# Substitutions in a nanobody against a DUF2605 domain-containing protein

The starting design was a 113-residue nanobody (VHH) set against a mostly helical surface of a DUF2605 domain-containing protein from Cyanophyceae. All structures and binding outcomes were computed from modelled interfaces, not measured.

Target sequence: MNNSELLKQVLDPLLEDYHYWFDRSQELLESGPLEVISAADQSQLLAQVRDAQAELRAAESLYRLSENEVGIDPKLMAKWHRLLMACADLGLKYRQHRYPAE

Starting nanobody: QVQLVESGGGLVQPGRSLRLSCAASGYTLSSIETAWYRQAPGKQRELVASIGPGAYINYADSVKGRFTISRDNGKNTVYLQMNSLKPEDTAVYYCNVEWDDYWGQGTQVTVSS

Predicted starting complex, target first:
């Protein structure tokens, strides 16, 4: 397996997850006030998601222009991973709020 | 129309294993997040495990190392392999796809000596 194939096997699934979670979180955060998060925290999280989406588009373009031979900055990916975890947690809280204990 | 069908629950002794299945129609599970939740009587529905379209998998702390979530794209089915079952795992297990509120009917898991 050459370097490009190895990077694709590692990075492409991660990029798919970042796109998925950020896009879905943007839709939820834009749908109106959420009871499970303060308005201030909701606004801040939405801003972070939008910034990450822009960063992701730029970084992915460079990655594809190199024909998948040059990876993505690990510091940037670590930031996106932390944000992904925050988005996933929001989704969990949102779903749990609608299905309280009996 | 989305339909989710959970199966594989049952009554088992502690320490045994079960494999739950979530078969979907109306969605392609390889393109979305699928999660297993469980709910015991009088308790809030809680996350057990989730699997994203890519590489992201998440487990509740109480099941890490014992449960494994996986997906078979050819069968459009997500599985929950439950090993080393304990009485506290007793619950109705539900699968859910995306946060658009598509839930299965649930499958009962009872772990009792």

Numbering is sequential along each chain and follows no antibody scheme. In CDR1, I32 lay against target Y20, while E33 touched target Y20 and W21 and formed a salt bridge with target R95. In CDR2, P53 rested on target E16 and Y20, and the backbone of G54, A55 and Y56 hydrogen-bonded to target D17. In CDR3, N96 hydrogen-bonded to target R95, W99 lay across target W21, R24, S25, G91 and R95, and D101 paired with target R98. Framework residues met the target between its L92 and A101.

Mutant 1. What G54S/D101N did, basically, was sharply reduce predicted binding relative to the start. The G54 backbone had bonded to target D17, and D101 had paired with target R98. Serine restricts the backbone and asparagine removes a charge, but no reliable pose emerged to show whether either change mattered.

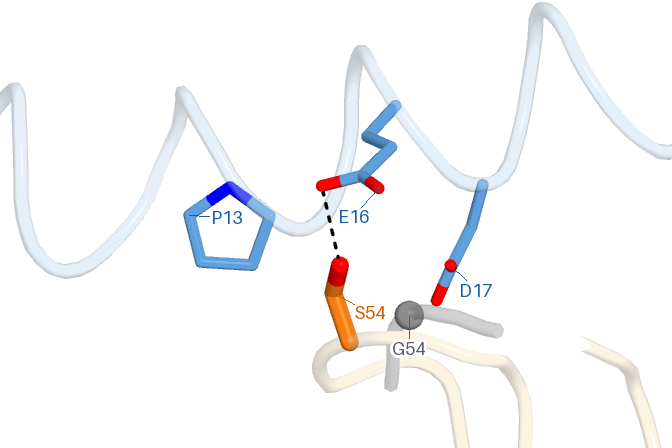
G54S near target P13, E16 and D17, with the old side chain in gray, the new one in orange and target residues in blue. In every panel, a dashed line is a polar contact in that particular model; the description keeps to bonds found in a majority of the models.

Mutant 2. Against the target, the S31R/Y56F/E98D variant was predicted to perform better than the start, and it became the running best. E98 had only grazed the target, whereas the shorter D98 hydrogen-bonded to target Y20 and engaged target R24 through both its backbone and a salt bridge. F56 kept the tyrosine's contacts and added target M85, P53 gained target W21, and R31 stayed peripheral. D98 seemed the likeliest contributor, though it was not tested alone.

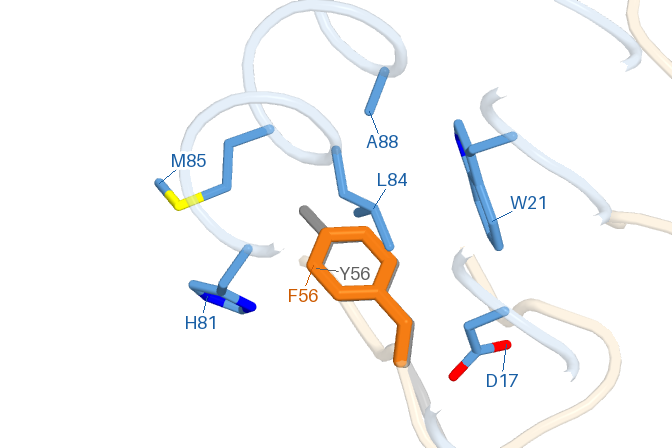
Y56F among target D17, W21, H81, L84 and M85.

Mutant 3. Carrying D98E/W99Y, the modelled complex appeared far less stable than the running best and had no dependable pose. D98 had bonded to target Y20 and R24, and W99 had spanned target helices, touching their W21, L28, C87 and G91 among others. Since the start had docked with E98, suspicion fell on the smaller ring at 99.

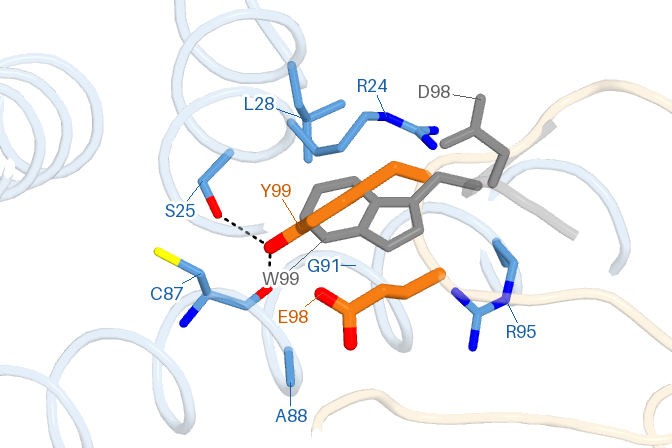
W99Y and D98E with target R24, S25, L28, G91 and R95.

Mutant 4. For the binder carrying I32R/P53V/N96S, predicted association was strongly disfavored relative to the running best. I32 and P53 had both leaned on target Y20, and N96 had hydrogen-bonded to target R95. All the CDRs changed at once and the binder could not be placed with confidence, so the cause remained open.

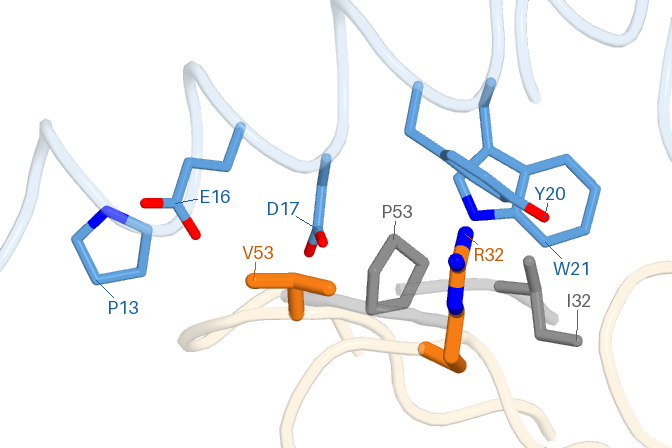
P53V and I32R beside target E16, D17, Y20 and W21.

Mutant 5. With I32V/F56W/D98E, computed binding came out weaker than for the running best. V32 and W56 kept their predecessors' contacts, but E98 lost the bonds to target Y20 and R24. Binder P53, W99 and D101 also lost contacts with target W21, R95 and Y99, respectively. Glutamate's extra methylene probably put the carboxylate out of position, the reverse of what was seen in mutant 2.

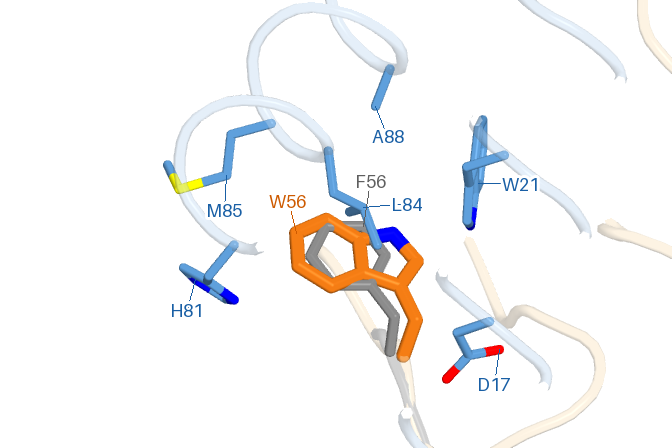
F56W among target D17, W21, H81, L84 and M85.

Mutant 6. What I51L/P53R did was cut predicted binding severely, leaving no trustworthy pose. I51 had only brushed target W21, while P53 had fitted against target E16, Y20 and W21. Despite the nearby acidic residues, a long, flexible arginine may have been a poor substitute for a compact ring that also constrains the loop.

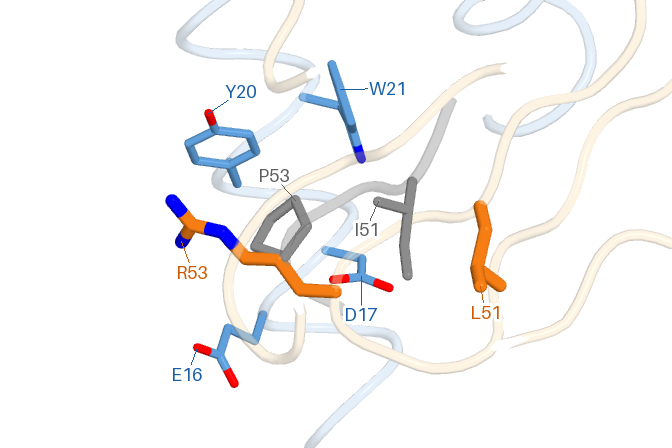
P53R and I51L beside target E16, D17, Y20 and W21.

Mutant 7. Against the target, the A35I/P53K variant performed far worse than the running best in the prediction, and its placement was uncertain. Removing proline from beside target Y20 and W21 was again a plausible cause. However, A35 had been just within reach of target R95, and a bulkier isoleucine could have crowded that area.

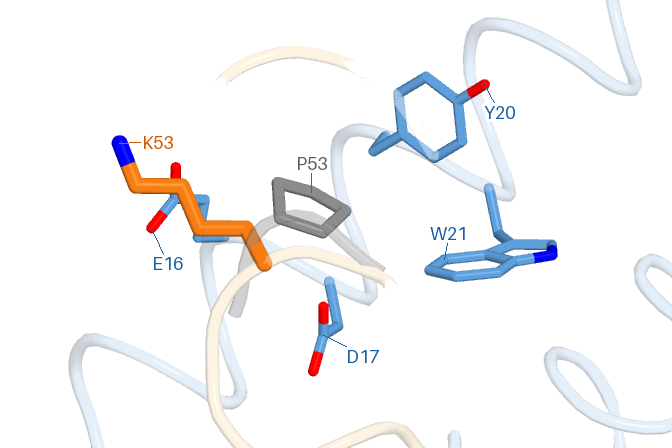
P53K, laid onto the earlier design's pose, with target E16, D17, Y20 and W21.

Mutant 8. Carrying S30T/E33P/D101Q, the modelled complex appeared much less stable than the running best, with no clear docking arrangement. S30 had been marginal, D101 had bonded to target R98 and Y99, and E33 had linked target Y20 and R95. Proline has neither a carboxylate nor a backbone NH, which made E33P a reasonable but unproven suspect.

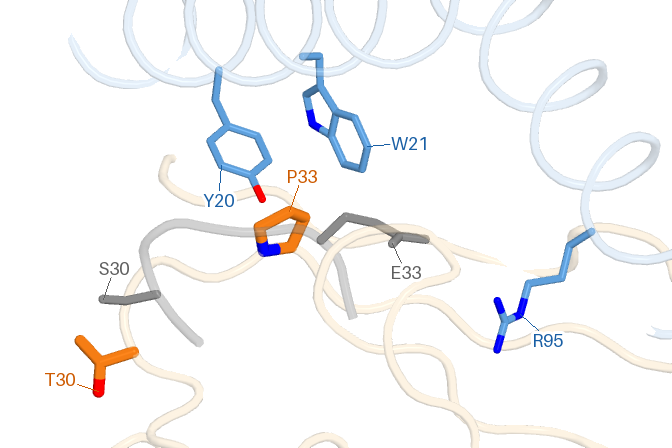
E33P and S30T with target Y20, W21 and R95.

Mutant 9. For the binder carrying R31T/P53V/N96L, association was predicted to be heavily disfavored relative to the running best. No credible pose was found. R31 had hardly met the target, so the loss more likely came from altering P53 beside target Y20, or from removing the N96 amide that bonded to target R95. Both positions had also changed in mutant 4.

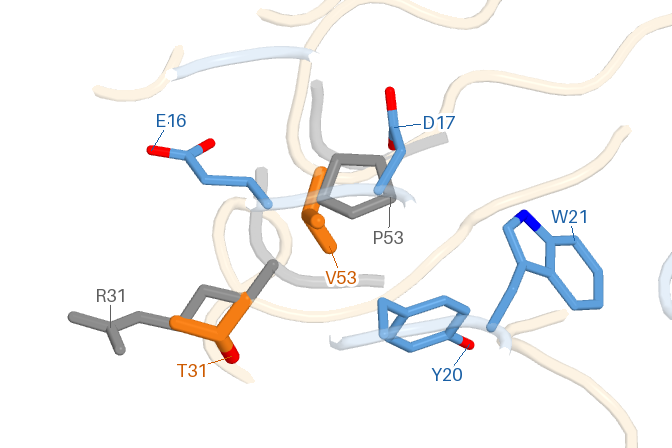
P53V and R31T beside target E16, D17, Y20 and W21.

Mutant 10. With I32V/N58Q, predicted binding came out stronger than for the running best, and both substitutions were carried forward. V32 still rested on target Y20. N58 had made no lasting contact, whereas the longer Q58 just reached target A88 and L92. These small differences did not clearly explain the gain.

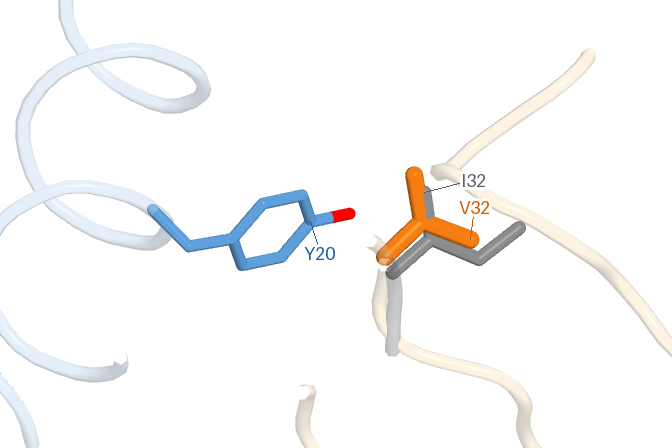
I32V against target Y20.

Mutant 11. What S30K/R31I/F56N did was lower predicted binding greatly. K30 gained a salt bridge with target E16, and I31 remained peripheral. N56 bonded to target D17 and the target P13 backbone but gave up phenylalanine's contacts with target W21, H81, L84 and M85. Target R95 also lost its salt bridge with binder E33 and its packing against binder Y37. The new polar contacts apparently could not make up for those losses.

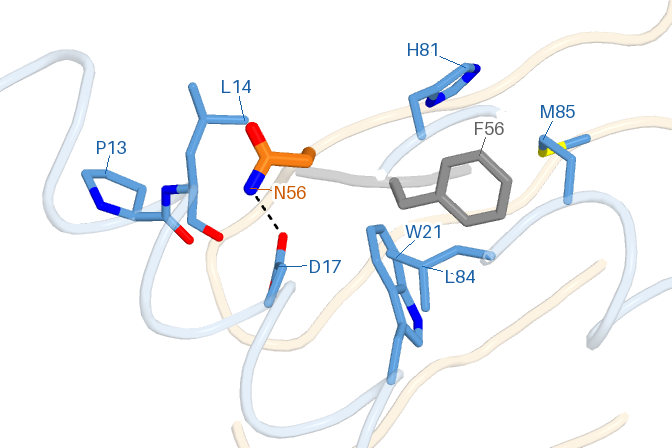
F56N with target P13, L14, D17, W21, L84 and M85.

Mutant 12. Against the target, the R31N/G54L/N96L variant was computed to perform far worse than the running best and yielded no reliable pose. R31 had only skimmed target Y20. Leucine at 54 may have distorted the turn bonded to target D17, while leucine at 96 could not supply a side-chain hydrogen bond to target R95.

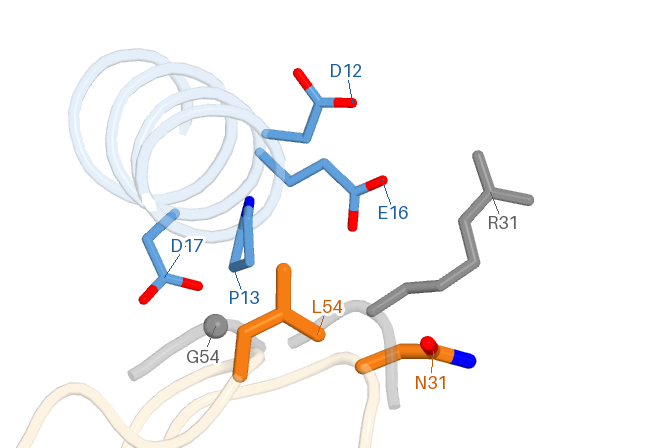
G54L and R31N with target D12, P13, E16 and D17.

Mutant 13. Carrying G54F/N96K, the predicted complex appeared far less stable than the running best, and its geometry was unresolved. The bonds from G54 to target D17 and from N96 to target R95 were again at stake. The turn may have needed glycine's backbone freedom, and lysine may have been repelled by the arginine, but the effects could not be separated.

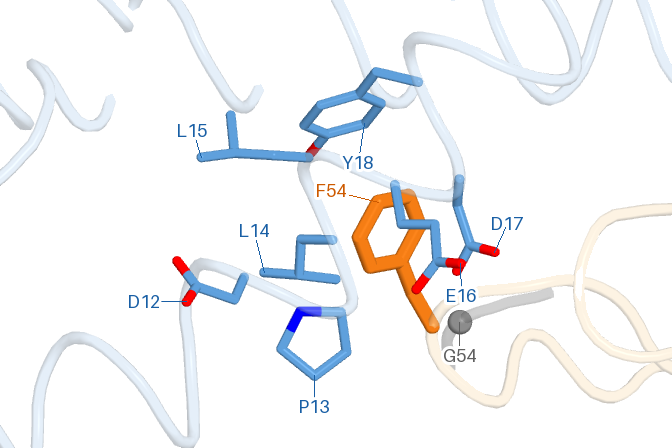
G54F, laid onto the earlier design's pose, along target D12 to Y18.

Mutant 14. For the binder carrying G52V/A55L/D101Y, modelled association was strongly disfavored relative to the running best, with no convincing pose. G52 had sat close to target D17 and W21, and the A55 backbone had bonded to that aspartate, so larger side chains may have crowded the turn. D101Y also removed the charge that paired with target R98, with unknown effect.

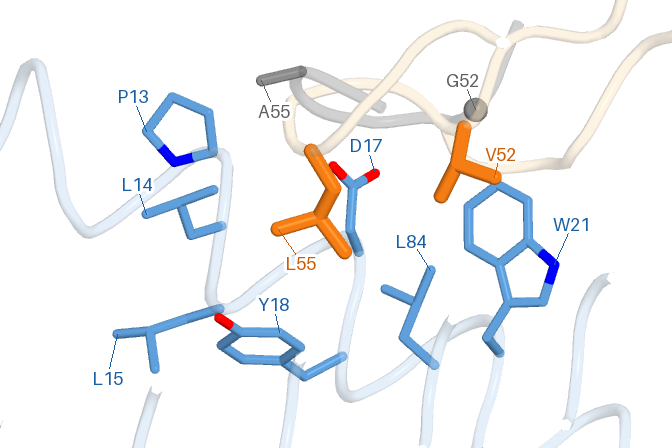
A55L and G52V, laid onto the earlier design's pose, near target L14, D17, W21 and L84.

Mutant 15. With F56I/Q58L/D101F, computed binding came out stronger, and this mutant became the running best. I56 kept target D17 and L84 but covered less surface, while L58 took over the contact with target M85. F101 gave up the bonds to target R98 and Y99 and lay against target R24, whose guanidinium group can suit an aromatic ring. Hydrogen bonds shifted too: binder Q39 and R45 gained them to the backbone of target P100 and Y99, while those from the binder's R45 backbone, D98 backbone and W103 to target Q96, R24 and Y99 disappeared. No single substitution could be credited.

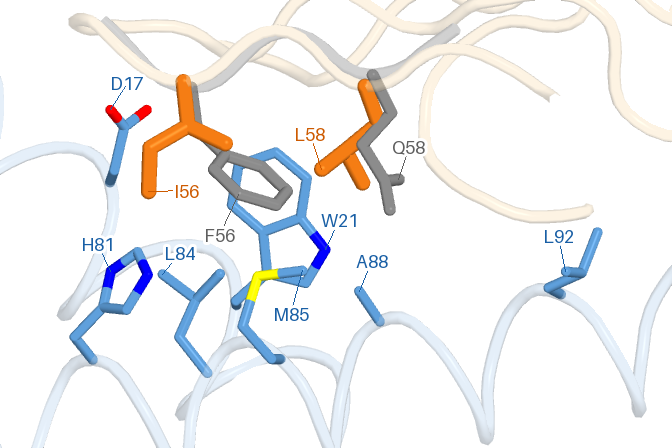
F56I and Q58L with target D17, W21, L84, M85, A88 and L92.

Mutant 16. What A55W/I56L/D98M did was weaken predicted binding drastically, and no pose could be trusted. A55 and I56 had held target D17 through their backbone, an arrangement that a bulky tryptophan or altered branching might have disturbed. Methionine also lacked the carboxylate with which D98 had engaged target Y20 and R24.

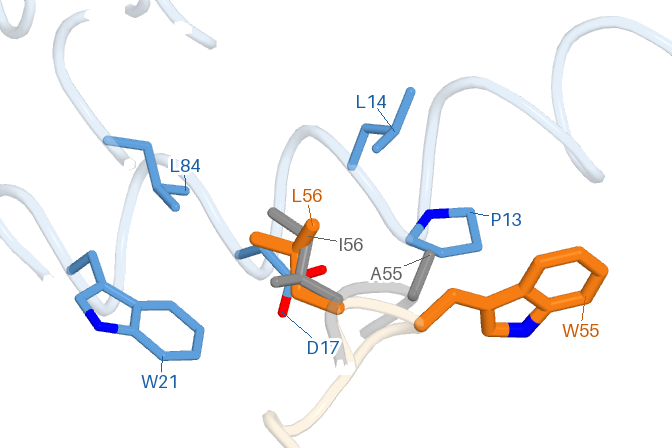
I56L and A55W, laid onto the earlier design's pose, near target P13, L14, D17, W21 and L84.

Mutant 17. Against the target, the R31M/I56Y/D98Y variant was predicted to perform much worse than the running best and could not be docked reliably. R31 had only brushed target E16 and Y20, and the start had accommodated Y56 against target D17 and L84. That pointed tentatively to D98Y, which put a large neutral ring where an acid had paired with target R24.

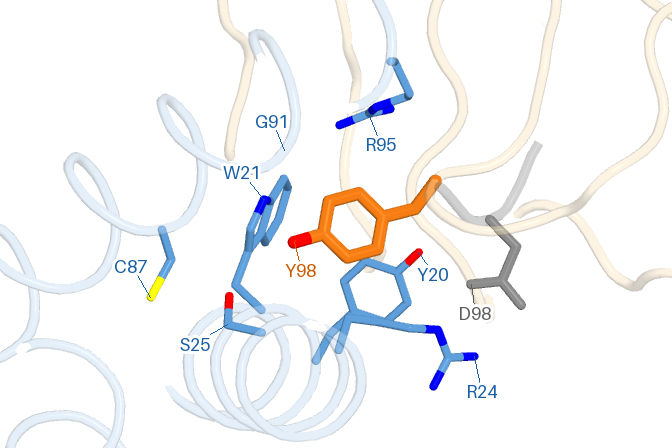
D98Y, laid onto the earlier design's pose, with target Y20, W21, R24 and R95.

Mutant 18. Carrying A55F/I56K/W99D, the modelled complex appeared far less stable than the running best and lacked a well-defined pose. W99 had covered a broad patch including target Y20, W21, L28 and G91, which a small aspartate was unlikely to fill even with arginines nearby. Added bulk at 55 near target D17 and a charge at 56 near target L84 may also have hurt.

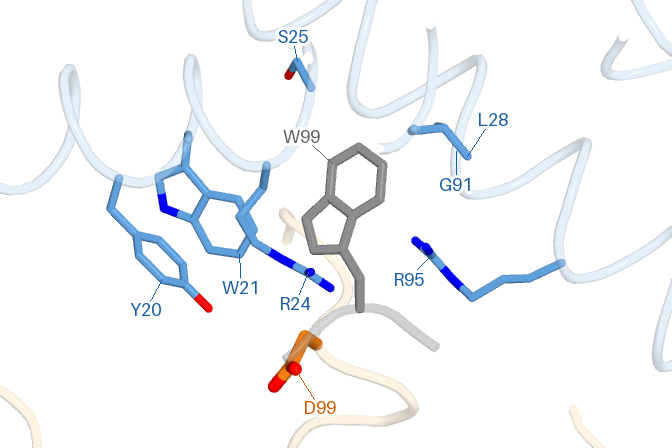
W99D among target Y20, W21, R24, L28, G91 and R95.

Mutant 19. For the binder carrying Y27G/P53I/F101G, predicted association was heavily disfavored relative to the running best. The glycines removed the light touch of Y27 and the firmer contact of F101 on target R24. I53 gained target D17 but lost target W21, and I56 reached target L14 and Y18. Meanwhile V32 came off target Y20, E33 lost its salt bridge with target R95, and Q39 lost its bond to target P100, suggesting an unfavorable shift across the interface.

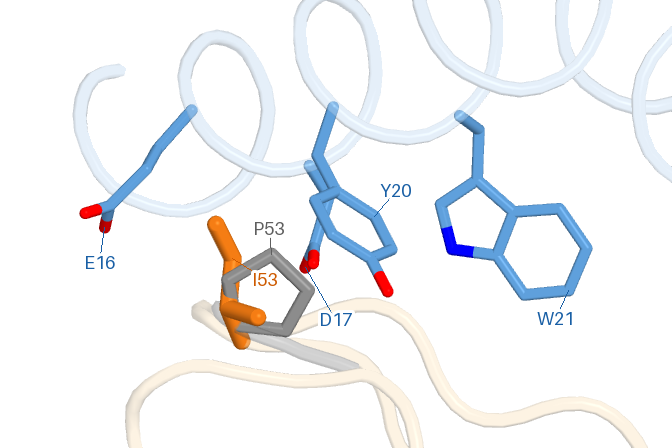
P53I beside target E16, D17, Y20 and W21.

The overall best was mutant 15, which built on mutants 2 and 10 and differed from the start by S31R/I32V/Y56I/N58L/E98D/D101F. It was predicted to bind far better than the start, with a confidently modelled interface.

Final nanobody: QVQLVESGGGLVQPGRSLRLSCAASGYTLSRVETAWYRQAPGKQRELVASIGPGAIILYADSVKGRFTISRDNGKNTVYLQMNSLKPEDTAVYYCNVDWDFYWGQGTQVTVSS

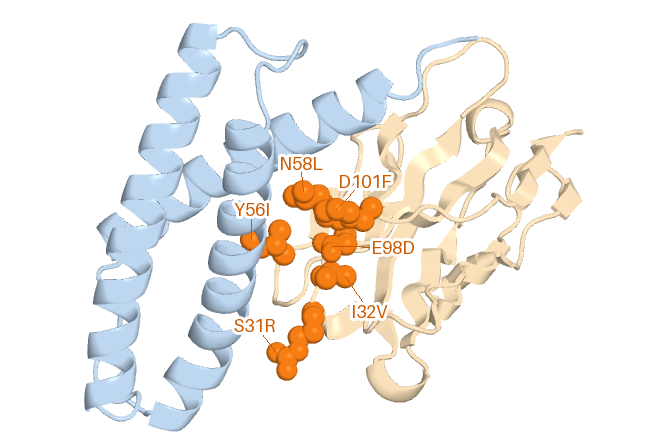
The whole final complex, with the target in pale blue, the binder in pale orange and side chains that differ from the start as orange spheres.

Substitutions always came in groups, so the preferences at single positions remain inferences. Overall, the predictions favored a binder that engaged target Y20, W21, R24 and R95 together. In CDR3, that meant a broad tryptophan at 99 spanning the helices and a short aspartate at 98 for target Y20 and R24. Target R95 was served by the binder's acidic E33 and by hydrogen bonds from its Y37 and N96, while valine or isoleucine at 32 covered target Y20. Framework Q39, Q44, R45, L47 and W103 extended the interface along target L92 to P100.

In CDR2, the predictions favored a compact G52, P53, G54 and A55 turn presenting its backbone to target D17, followed by hydrophobic residues at 56 and 58 for target L84 and M85. Position 101 did not have to be acidic: the final design had phenylalanine there against target R24, with binder D100 paired to target R98.

The predictions argued against replacing P53, enlarging the small CDR2 residues, putting asparagine or lysine at 56, lengthening D98, shrinking W99, or removing the polar groups at 33 and 96. New contacts at the edge did not rescue predicted binding when the central ones were lost.